# A minibinder at the strand edge and loops of a TNT domain-containing protein

A proline stands in a surface loop of the target, a TNT domain-containing protein from Rhodospirillales, offering a nonpolar ring for packing and a backbone carbonyl for hydrogen bonding. Nearby runs a strand rich in branched side chains. The starting 76-residue minibinder sets its second and third helices around the proline and lays its N-terminal segment near the strand.

Target sequence: MRIRSLLTAAALAVFGLSLPAGPARAECRDVDVRPDISSRWKDGQGNLRWPTHEWSTEITVTVILTPGMVIDRFGCDKGKQFNPQGTAYASRALPYVCSAAPYSSYRVVKPLVAWSGRAAPWFDQKGGAPQFRTSVTAAELVADGTLERVEAGRPSCG

Starting binder sequence: QIKQYIVFPPPEEEEMEYLAEHNKDFRKTLDKQEKQIKKILKILKEAGSNKKSIEELERHLRALQRVIRKLKRRRR

The predicted pose of the binder on its target:
């Protein structure tokens, strides 16, 4: 429907049909956001407009992340987006104040299916990083033993 | 060892049908994609991977299988 909504009914197959995944992103409200993000990335209430279908500049593919891989994430553990450990901050296309954002690294313990792509330009950031998206949150993957928190070097903000 | 199984994104069933009707290269890959997803599912199940992730991939496999069956009927 979303792909065809503009062709058949001008209504609102809009970002809205997939945007309900947005509640998971909303759970990171306590992470400081850069104050100067362009209004194009905000809605009429000033809330951030996160990417949905358009998050990757490349066709996404299914991958298995294998035991021993280390991936990381800036933000809270209620998200489903990860990068290869050490990925440069700006290439992640995130809205946070980098130096203040929580940072976590994880080792993959059990094979993990993910969708792999490249972060689209967003939030005034160039993007371009490899990105993995999962079906469930980082917290859930830790709780079920798929991921294990590890200490790894935080990427520089600069 | 690190293994990646490259599978085209599992679009919604309607999108898969559209692509299969209008993209010969995509249509040619459907049987291979089905086999690859089945192989991935076997690995995940044997390793005890996250159940919600497995269920989501199973739903995508079923959608792909329906598209394949629809294409076979239309050729008759």
């Amino acid at each position: 429907m979303r792909i065809r909504s503009l062709l058949t009914a001008a209504a609102l197959a809009v970002f809205g049909l997939s945007l309900p995944a947005g509640p998971a992103r909303a759970e990171c409200r306590d992470v400081d956001v850069r104050p100067d993000i362009s209004s194009r990335w905000k809605d009429g209430q000033g809330n951030l407009r996160w990417p949905t279908h358009e998050w990757s500049t490349e066709i996404t593919v299914t991958v298995i992340l294998t035991p021993g891989m280390v991936i990381d994430r800036f933000g809270c553990d209620k998200g489903k987006q990860f990068n290869p450990q050490g990925t440069a901050y700006a290439s992640r296309a995130l809205p946070y104040v980098c130096s203040a954002a929580p940072y976590s690294s994880y080792r993959v313990v059990k094979p993990l299916v993910a969708w792999s792509g490249r972060a689209a330009p967003w939030f005034d950031q160039k993007g371009g990083a490899p990105q993995f998206r999962t079906s469930v949150t980082a917290a859930e993957l830790v709780a079920d033993g798929t991921l294990e928190r590890v200490e790894a070097g935080r990427p520089s903000c600069g | 060892q690190i293994k990646q199984y490259i599978v085209f994104p599992p679009p919604e069933e309607e999108e898969m049908e559209y692509l299969a009707e209008h993209n010969k290269d995509f249509r040619k890959t459907l049987d291979k994609q089905e086999k690859q997803i089945k192989k991935i599912l076997k690995i995940l199940k044997e390793a005890g991977s996250n159940k919600k992730s497995i269920e989501e991939l199973e739903r995508h496999l079923r959608a792909l299988q329906r598209v394949i069956r629809k294409l076979k009927r239309r050729r008759r």

All structures and outcomes here are computed, and none has been confirmed by experiment. Each trial mutates the best design so far, called the template, and is compared with it.

## The first helix and the proline-facing loop

Trial 1 changes binder Glu15 to Arg and is predicted to leave binding about the same. Neither side chain holds a steady target contact from this spot in the first helix. Elsewhere, contacts are gained at binder Gln1 and Ile2 and lost at Ile6 and Val7. The template keeps Glu15.

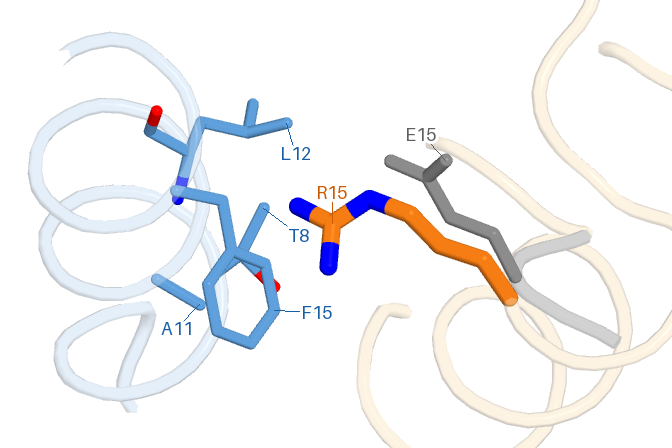
Binder Glu15 (old, gray) to Arg (new, orange), with target Thr8, Ala11, Leu12 and Phe15 in blue. Throughout, dashed lines are the polar contacts of just the one model drawn; a bond that most other predictions lack is treated as absent in the text.

In trial 2, binder Ser49 to Asn is computed to be unfavorable. Serine, in the loop between the second and third helices, hydrogen bonds to the backbone of target Pro111. The variant cannot be placed reliably, so crowding by the larger amide is only a possible explanation. Serine stays.

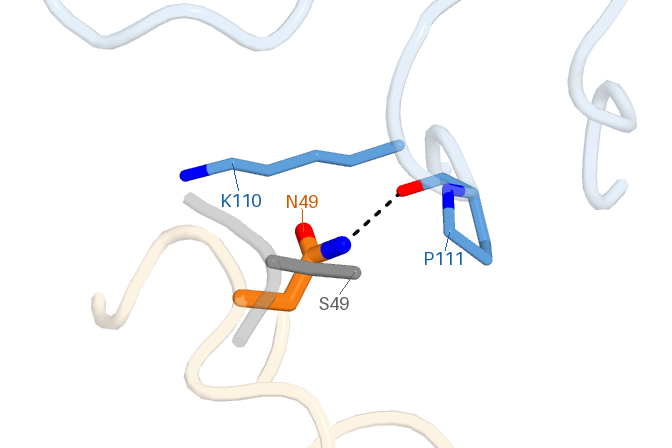
Binder Ser49 to Asn, beside target Lys110 and Pro111.

## The N-terminus

Trial 3, binder Gln1 to Gly, is predicted to improve binding. Glutamine only grazes target Thr66, whereas glycine hydrogen bonds to it through the backbone. The binder shifts, settling its Ile2 against target Val63, Leu65 and Phe132, while its Ile6 leaves target Val61 and its His60 leaves target Trp115. Glycine's flexibility may help the terminus align with the target. This variant becomes the template.

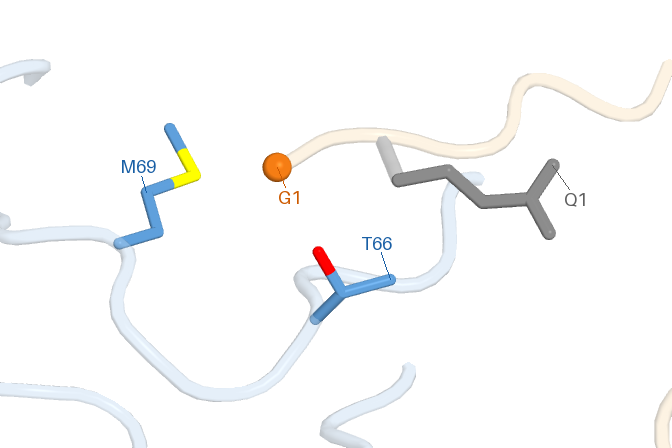
Binder Gln1 to Gly, with target Thr66 and Met69.

## The third helix and its approach

Binder Glu56 to Leu, in trial 4, is computed to be about neutral and is not kept. A hydrogen bond from the third helix to target Ser135 gives way to a glancing contact, the binder shifts, and its Leu57 leaves target Val113. That hydrogen bond appears dispensable here.

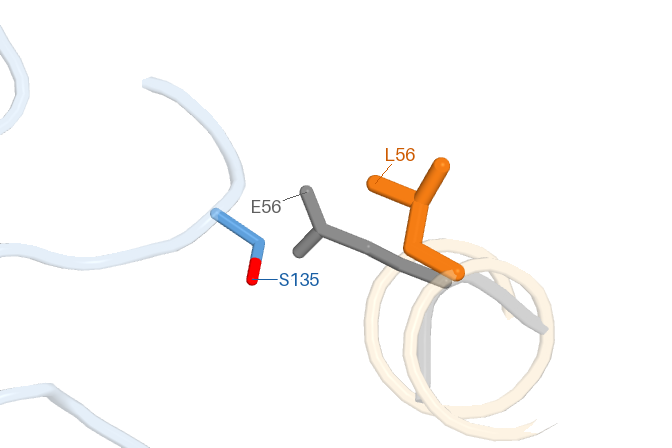
Binder Glu56 to Leu, next to target Ser135.

Trial 5 takes binder Asn50 to Ala, which is predicted to impair binding. The loop asparagine rests against target Leu141 and hydrogen bonds to target Asp144, while alanine hardly reaches either. The binder shifts, and its Glu56 and Leu57 also lose contacts. A methyl group seems too little to anchor this loop, and Asn50 remains.

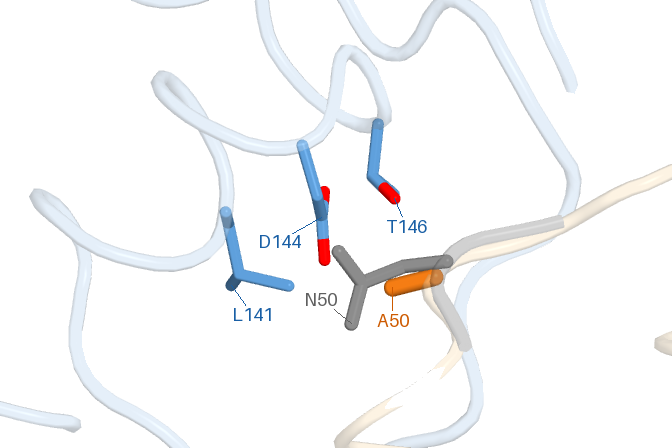
Binder Asn50 to Ala, with target Leu141, Asp144 and Thr146.

Trial 6 combines binder Val7 to Leu with Ser53 to Trp and is computed to be strongly unfavorable. In the template, the loop valine lies against target Trp115, and the third-helix serine skims target Val113 and Ser135. No dependable placement emerges for the variant. An indole may be too bulky here, but either mutation could be responsible, and both are dropped.

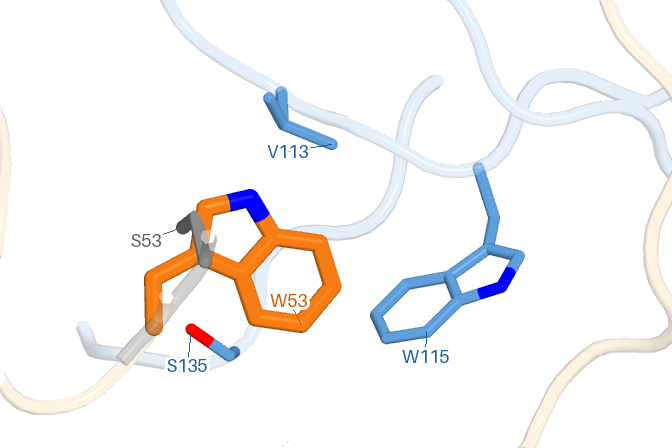
Binder Ser53 to Trp, with target Val113, Trp115 and Ser135.

## The paired strands and their surroundings

In trial 7, binder Tyr5 to Phe and Phe8 to Tyr are together predicted to improve binding greatly. Without its hydroxyl, strand residue 5 still pairs with the backbone of target Thr62 and leans on target Ile64. In the following loop, residue 8 keeps its contact with target Ile59 and adds Val61, although binder Leu57 leaves target Val113. Fuller coverage of nonpolar surface may explain the gain, but neither mutation can be credited alone. Both enter the template.

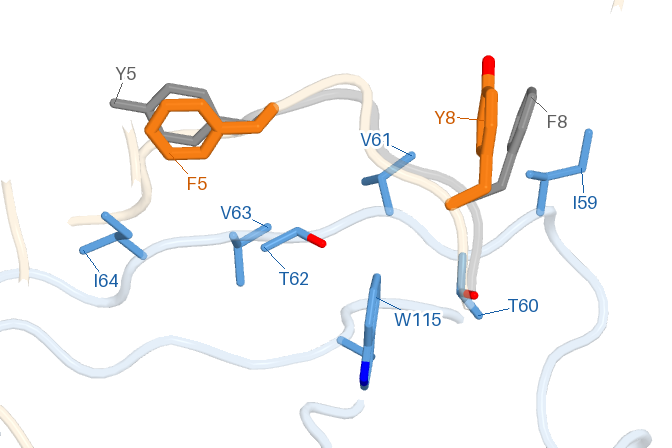
Binder Tyr5 to Phe and Phe8 to Tyr, along target Ile59 to Ile64 and Trp115.

Trial 8 changes binder Phe5 to His, with a large predicted impairment of binding. The pairing with target Thr62 and the packing against Ile64 disappear. The binder sits differently, its histidine just brushing target His53, Ser56 and Glu58. Since tyrosine and phenylalanine both hold the strand position, the smaller, more polar imidazole probably suits this surface poorly. Phe5 stays.

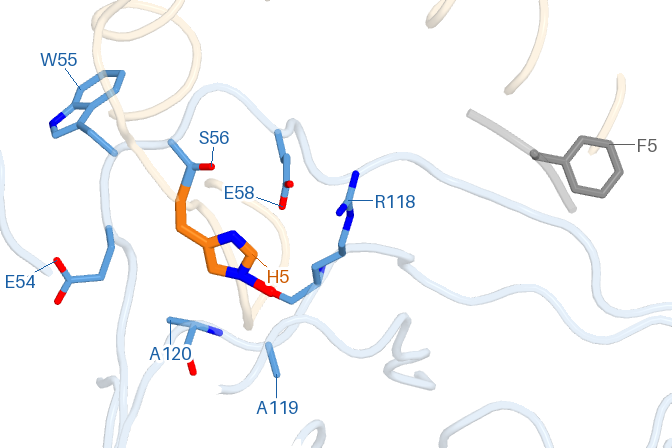
Binder Phe5 to His, with target residues including Glu54, Trp55, Ser56 and Glu58.

Binder Gly1 to Ser and Ser53 to Asp, paired in trial 9, are computed to be highly unfavorable. The new serine keeps the backbone bonds to target Thr66 and adds a side-chain bond. The aspartate meets target Val113 and hydrogen bonds to Ser135, and binder Leu57 regains its contact. However, binder Tyr8, Pro9 and Asn50 lose their packing against target Val61, Thr60 and Leu141, respectively. A charge beside nonpolar surface may be costly, though the two effects cannot be separated. Neither mutation is kept.

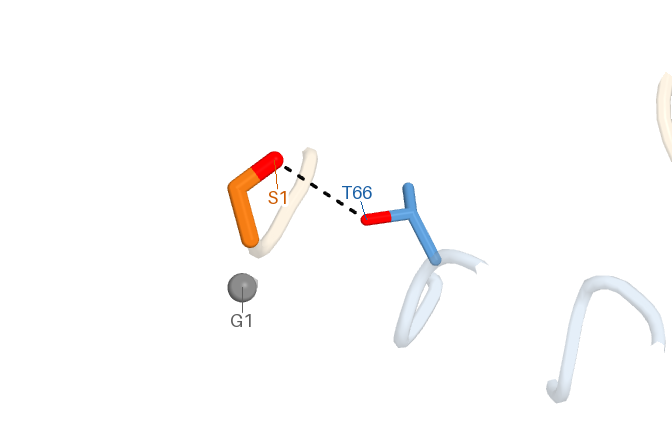
Binder Gly1 to Ser, beside target Thr66.

## The helical pair and its connecting loop

Trial 10, binder Ser49 to Gln, is predicted to impair binding severely. Glutamine preserves the bond to target Pro111 and adds one to Thr146, while binder Glu56 gains a salt bridge with target Arg133. Yet binder Tyr8, Ile40 and Leu44 come away from target Val61, Ile64 and Pro111, respectively. As with asparagine, the larger side chain may prevent close seating. The template retains serine.

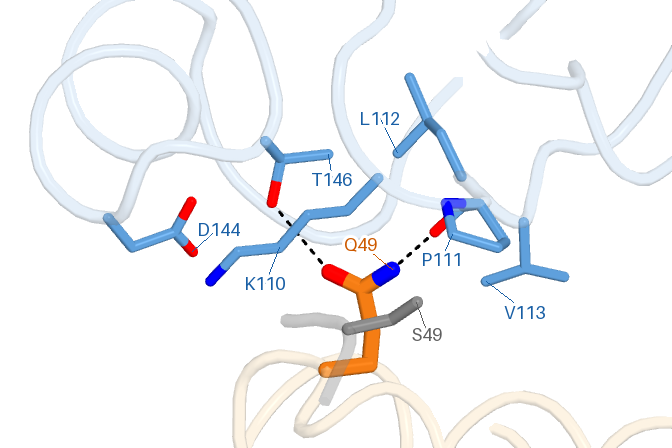
Binder Ser49 to Gln, with target Lys110 to Val113, Asp144 and Thr146.

In trial 11, binder Lys28 to Glu is computed to be favorable. Neither residue steadily touches the target from this second-helix position, so contacts do not explain the gain. The charge reversal might act through the binder's own electrostatics. Glu28 joins the template.

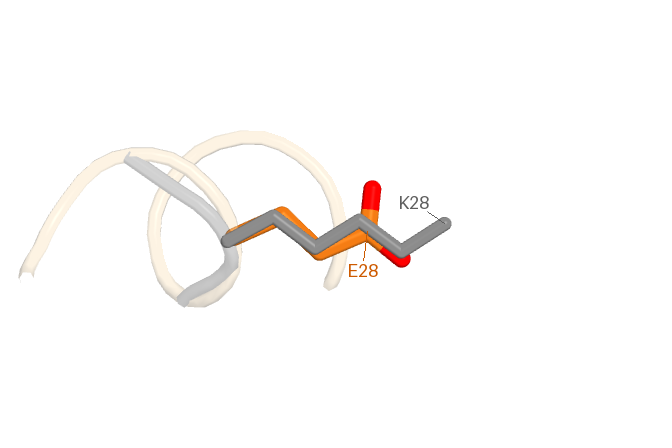
Binder Lys28 to Glu, with no target residue near enough to draw.

Trial 12 changes binder Leu64 to Met and is computed to be strongly unfavorable. This third-helix position has no lasting target contact before or after, leaving the loss unexplained at the interface. Leucine is retained.

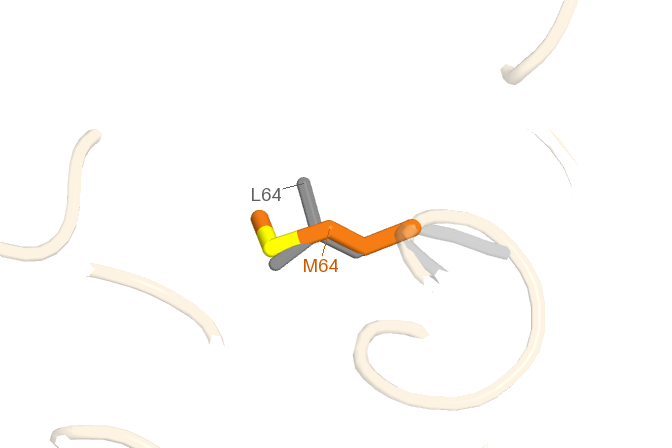
Binder Leu64 to Met, with no target residue within drawing range.

Binder Asn50 to Ser, in trial 13, is predicted to impair binding greatly. Serine still hydrogen bonds to target Asp144 and adds a backbone bond to Thr146, but no longer packs against Leu141. As the binder shifts, its Tyr8 leaves target Val61, its Ile40 reaches target Val113, and its Glu56 touches target Ser135 without bonding. Alongside the alanine result, this suggests that asparagine's packing matters as well as its polarity. Asn50 stays.

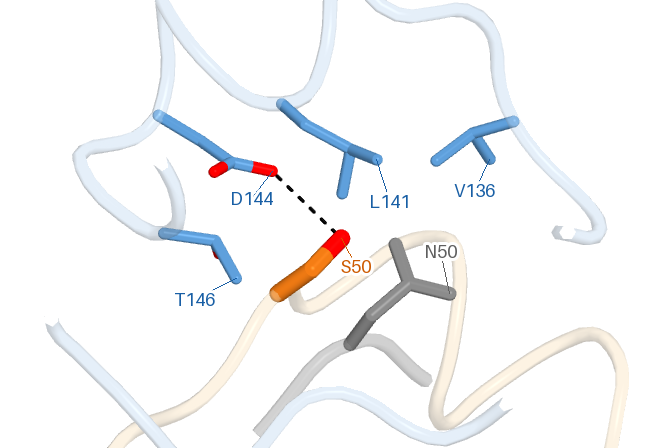
Binder Asn50 to Ser, with target Val136, Leu141, Asp144 and Thr146.

## The nonpolar patch beside the strand

Trial 14 takes binder Ile2 to Tyr, with essentially no predicted change in binding. From the binder's strand, either side chain covers target Val63, Leu65, Met69 and Phe132. The patch appears to accept an aromatic ring as readily as a branched chain. The template keeps isoleucine.

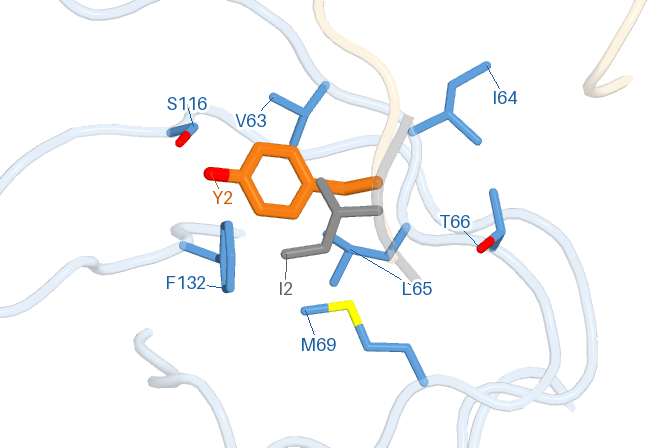
Binder Ile2 to Tyr, with target residues including Val63, Leu65, Met69 and Phe132.

In trial 15, binder Lys3 to Leu with Tyr8 to Val is computed to be highly unfavorable. Strand residue 3 keeps its backbone bond to target Ile64 and gains packing against Thr66. Valine loses the ring's contacts with target Ile59 and Val61 and only grazes Thr60, while binder Val7 stops packing against target Thr62. Loss of the ring is a plausible cause, but it is not tested alone. Both mutations are discarded.

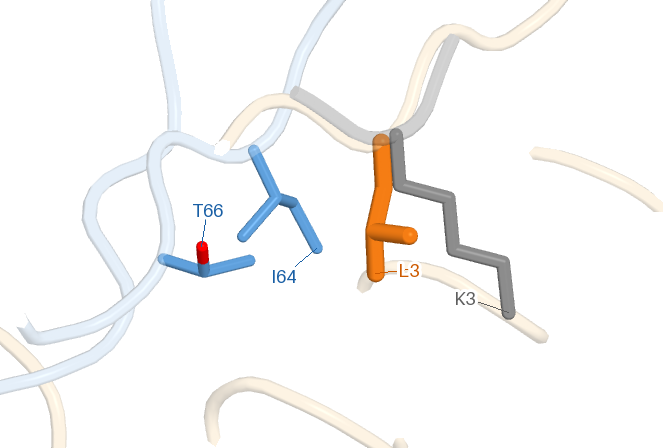
Binder Lys3 to Leu, with target Ile64 and Thr66.

Trial 16 pairs binder Ile2 to Met with Asn50 to Arg and is predicted to impair binding severely. These positions normally cover the nonpolar patch and engage target Leu141 and Asp144, respectively, but the variant's placement is too uncertain to describe. Earlier trials cast more suspicion on position 50 without settling the matter. The template is unchanged.

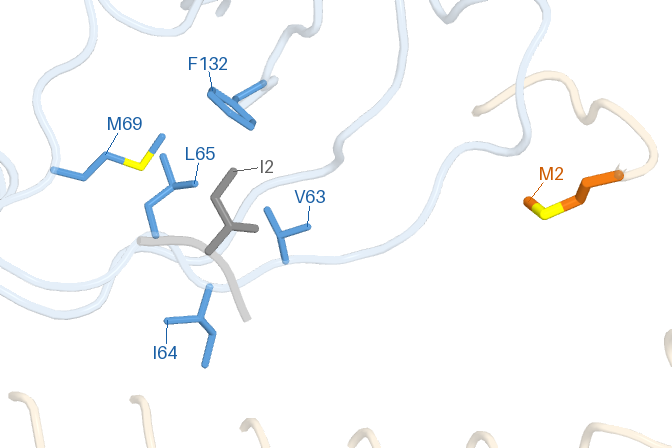
Binder Ile2 to Met, overlaid on the template's pose beside target Val63, Leu65, Met69 and Phe132.

## The helix surfaces

Binder Arg62 to Lys, in trial 17, is computed to be roughly neutral. The mutation preserves a positive charge on the third helix, where neither residue steadily engages the target. Arginine remains.

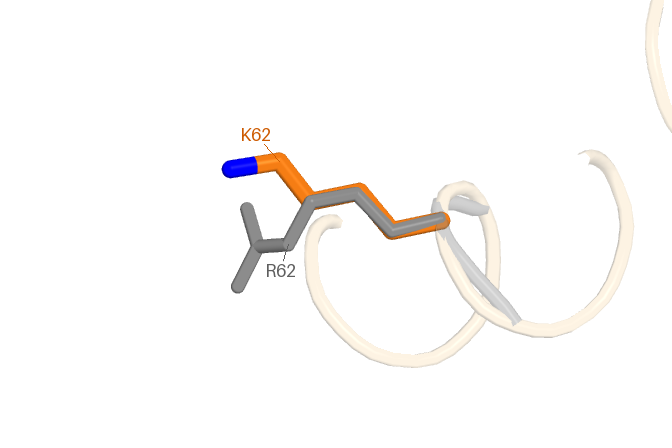
Binder Arg62 to Lys, with no target residue close enough to show.

Trial 18 changes binder Glu15 to Gln and is predicted to impair binding greatly. In this template, glutamate lightly brushes target Arg2 and Leu6, whereas glutamine has no steady contact. Such faint contacts hardly explain the loss, especially as arginine is tolerated here in the starting design. Glu15 is kept.

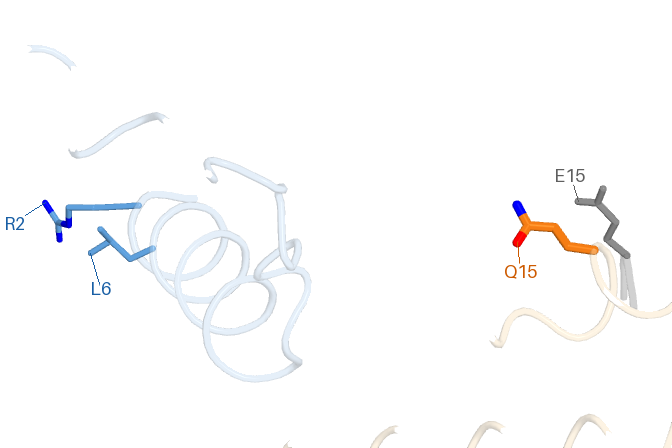
Binder Glu15 to Gln, with target Arg2 and Leu6.

In trial 19, binder Leu44 to Trp is computed to be strongly unfavorable. Leucine reaches from the second helix onto target Pro111 and Val113, while the variant has no trustworthy bound arrangement. The indole probably overfills a closely fitted space, and leucine stays.

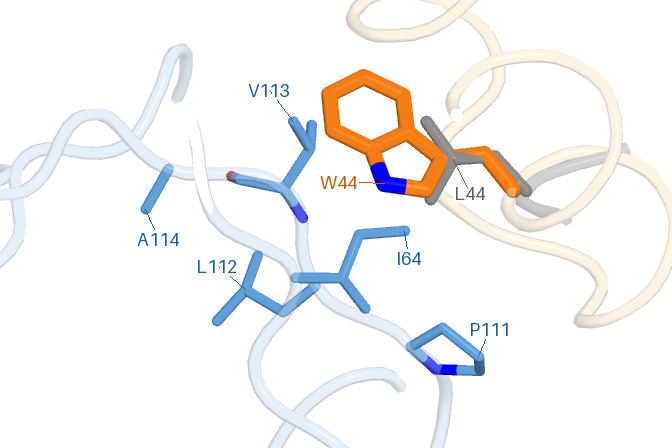
Binder Leu44 to Trp, overlaid on the template's pose beside target Ile64, Pro111 and Val113.

## The whole interface

The best design carries Gln1 to Gly, Tyr5 to Phe, Phe8 to Tyr and Lys28 to Glu. It is predicted to bind far better than the starting design, and its interface is modelled with confidence.

Final binder sequence: GIKQFIVYPPPEEEEMEYLAEHNKDFRETLDKQEKQIKKILKILKEAGSNKKSIEELERHLRALQRVIRKLKRRRR

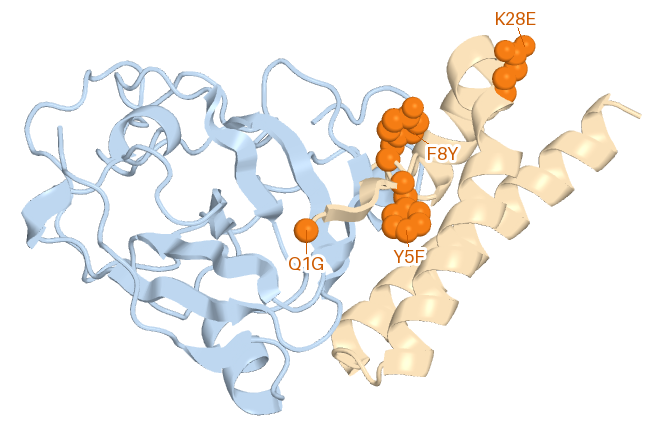
The final complex, with the target pale blue, the binder pale orange and the side chains that differ from the start as orange spheres.

The predictions favor a binder whose N-terminal backbone pairs with target Thr62, Ile64 and Thr66, beginning with glycine. Binder position 2 suits a sizable hydrophobic group, isoleucine or tyrosine, over the patch around target Val63 and Phe132. Binder Phe5 and Tyr8 are favored as a pair, covering target Ile64, Ile59 and Val61, with binder Pro9 resting on target Trp115.

Around target Pro111, the predictions favor aliphatic packing from binder Ile43, Leu44 and Ala47, and a small hydrogen-bond donor, serine, at position 49. Binder Asn50 supplies both packing against target Leu141 and a bond to Asp144, while binder Lys52 forms a salt bridge with target Glu140. Outside the main interface, binder Glu15, Glu28 and Leu64 are preferred for reasons the contacts do not reveal.

The predictions argue against histidine at binder position 5, tryptophan at 44, amides at 49 and shorter side chains at 50. With less certainty, because these mutations come in pairs, they also discourage valine at 8 and bulk or negative charge at 53. On this target, extra hydrogen bonds are repeatedly computed to be a poor exchange for lost nonpolar packing.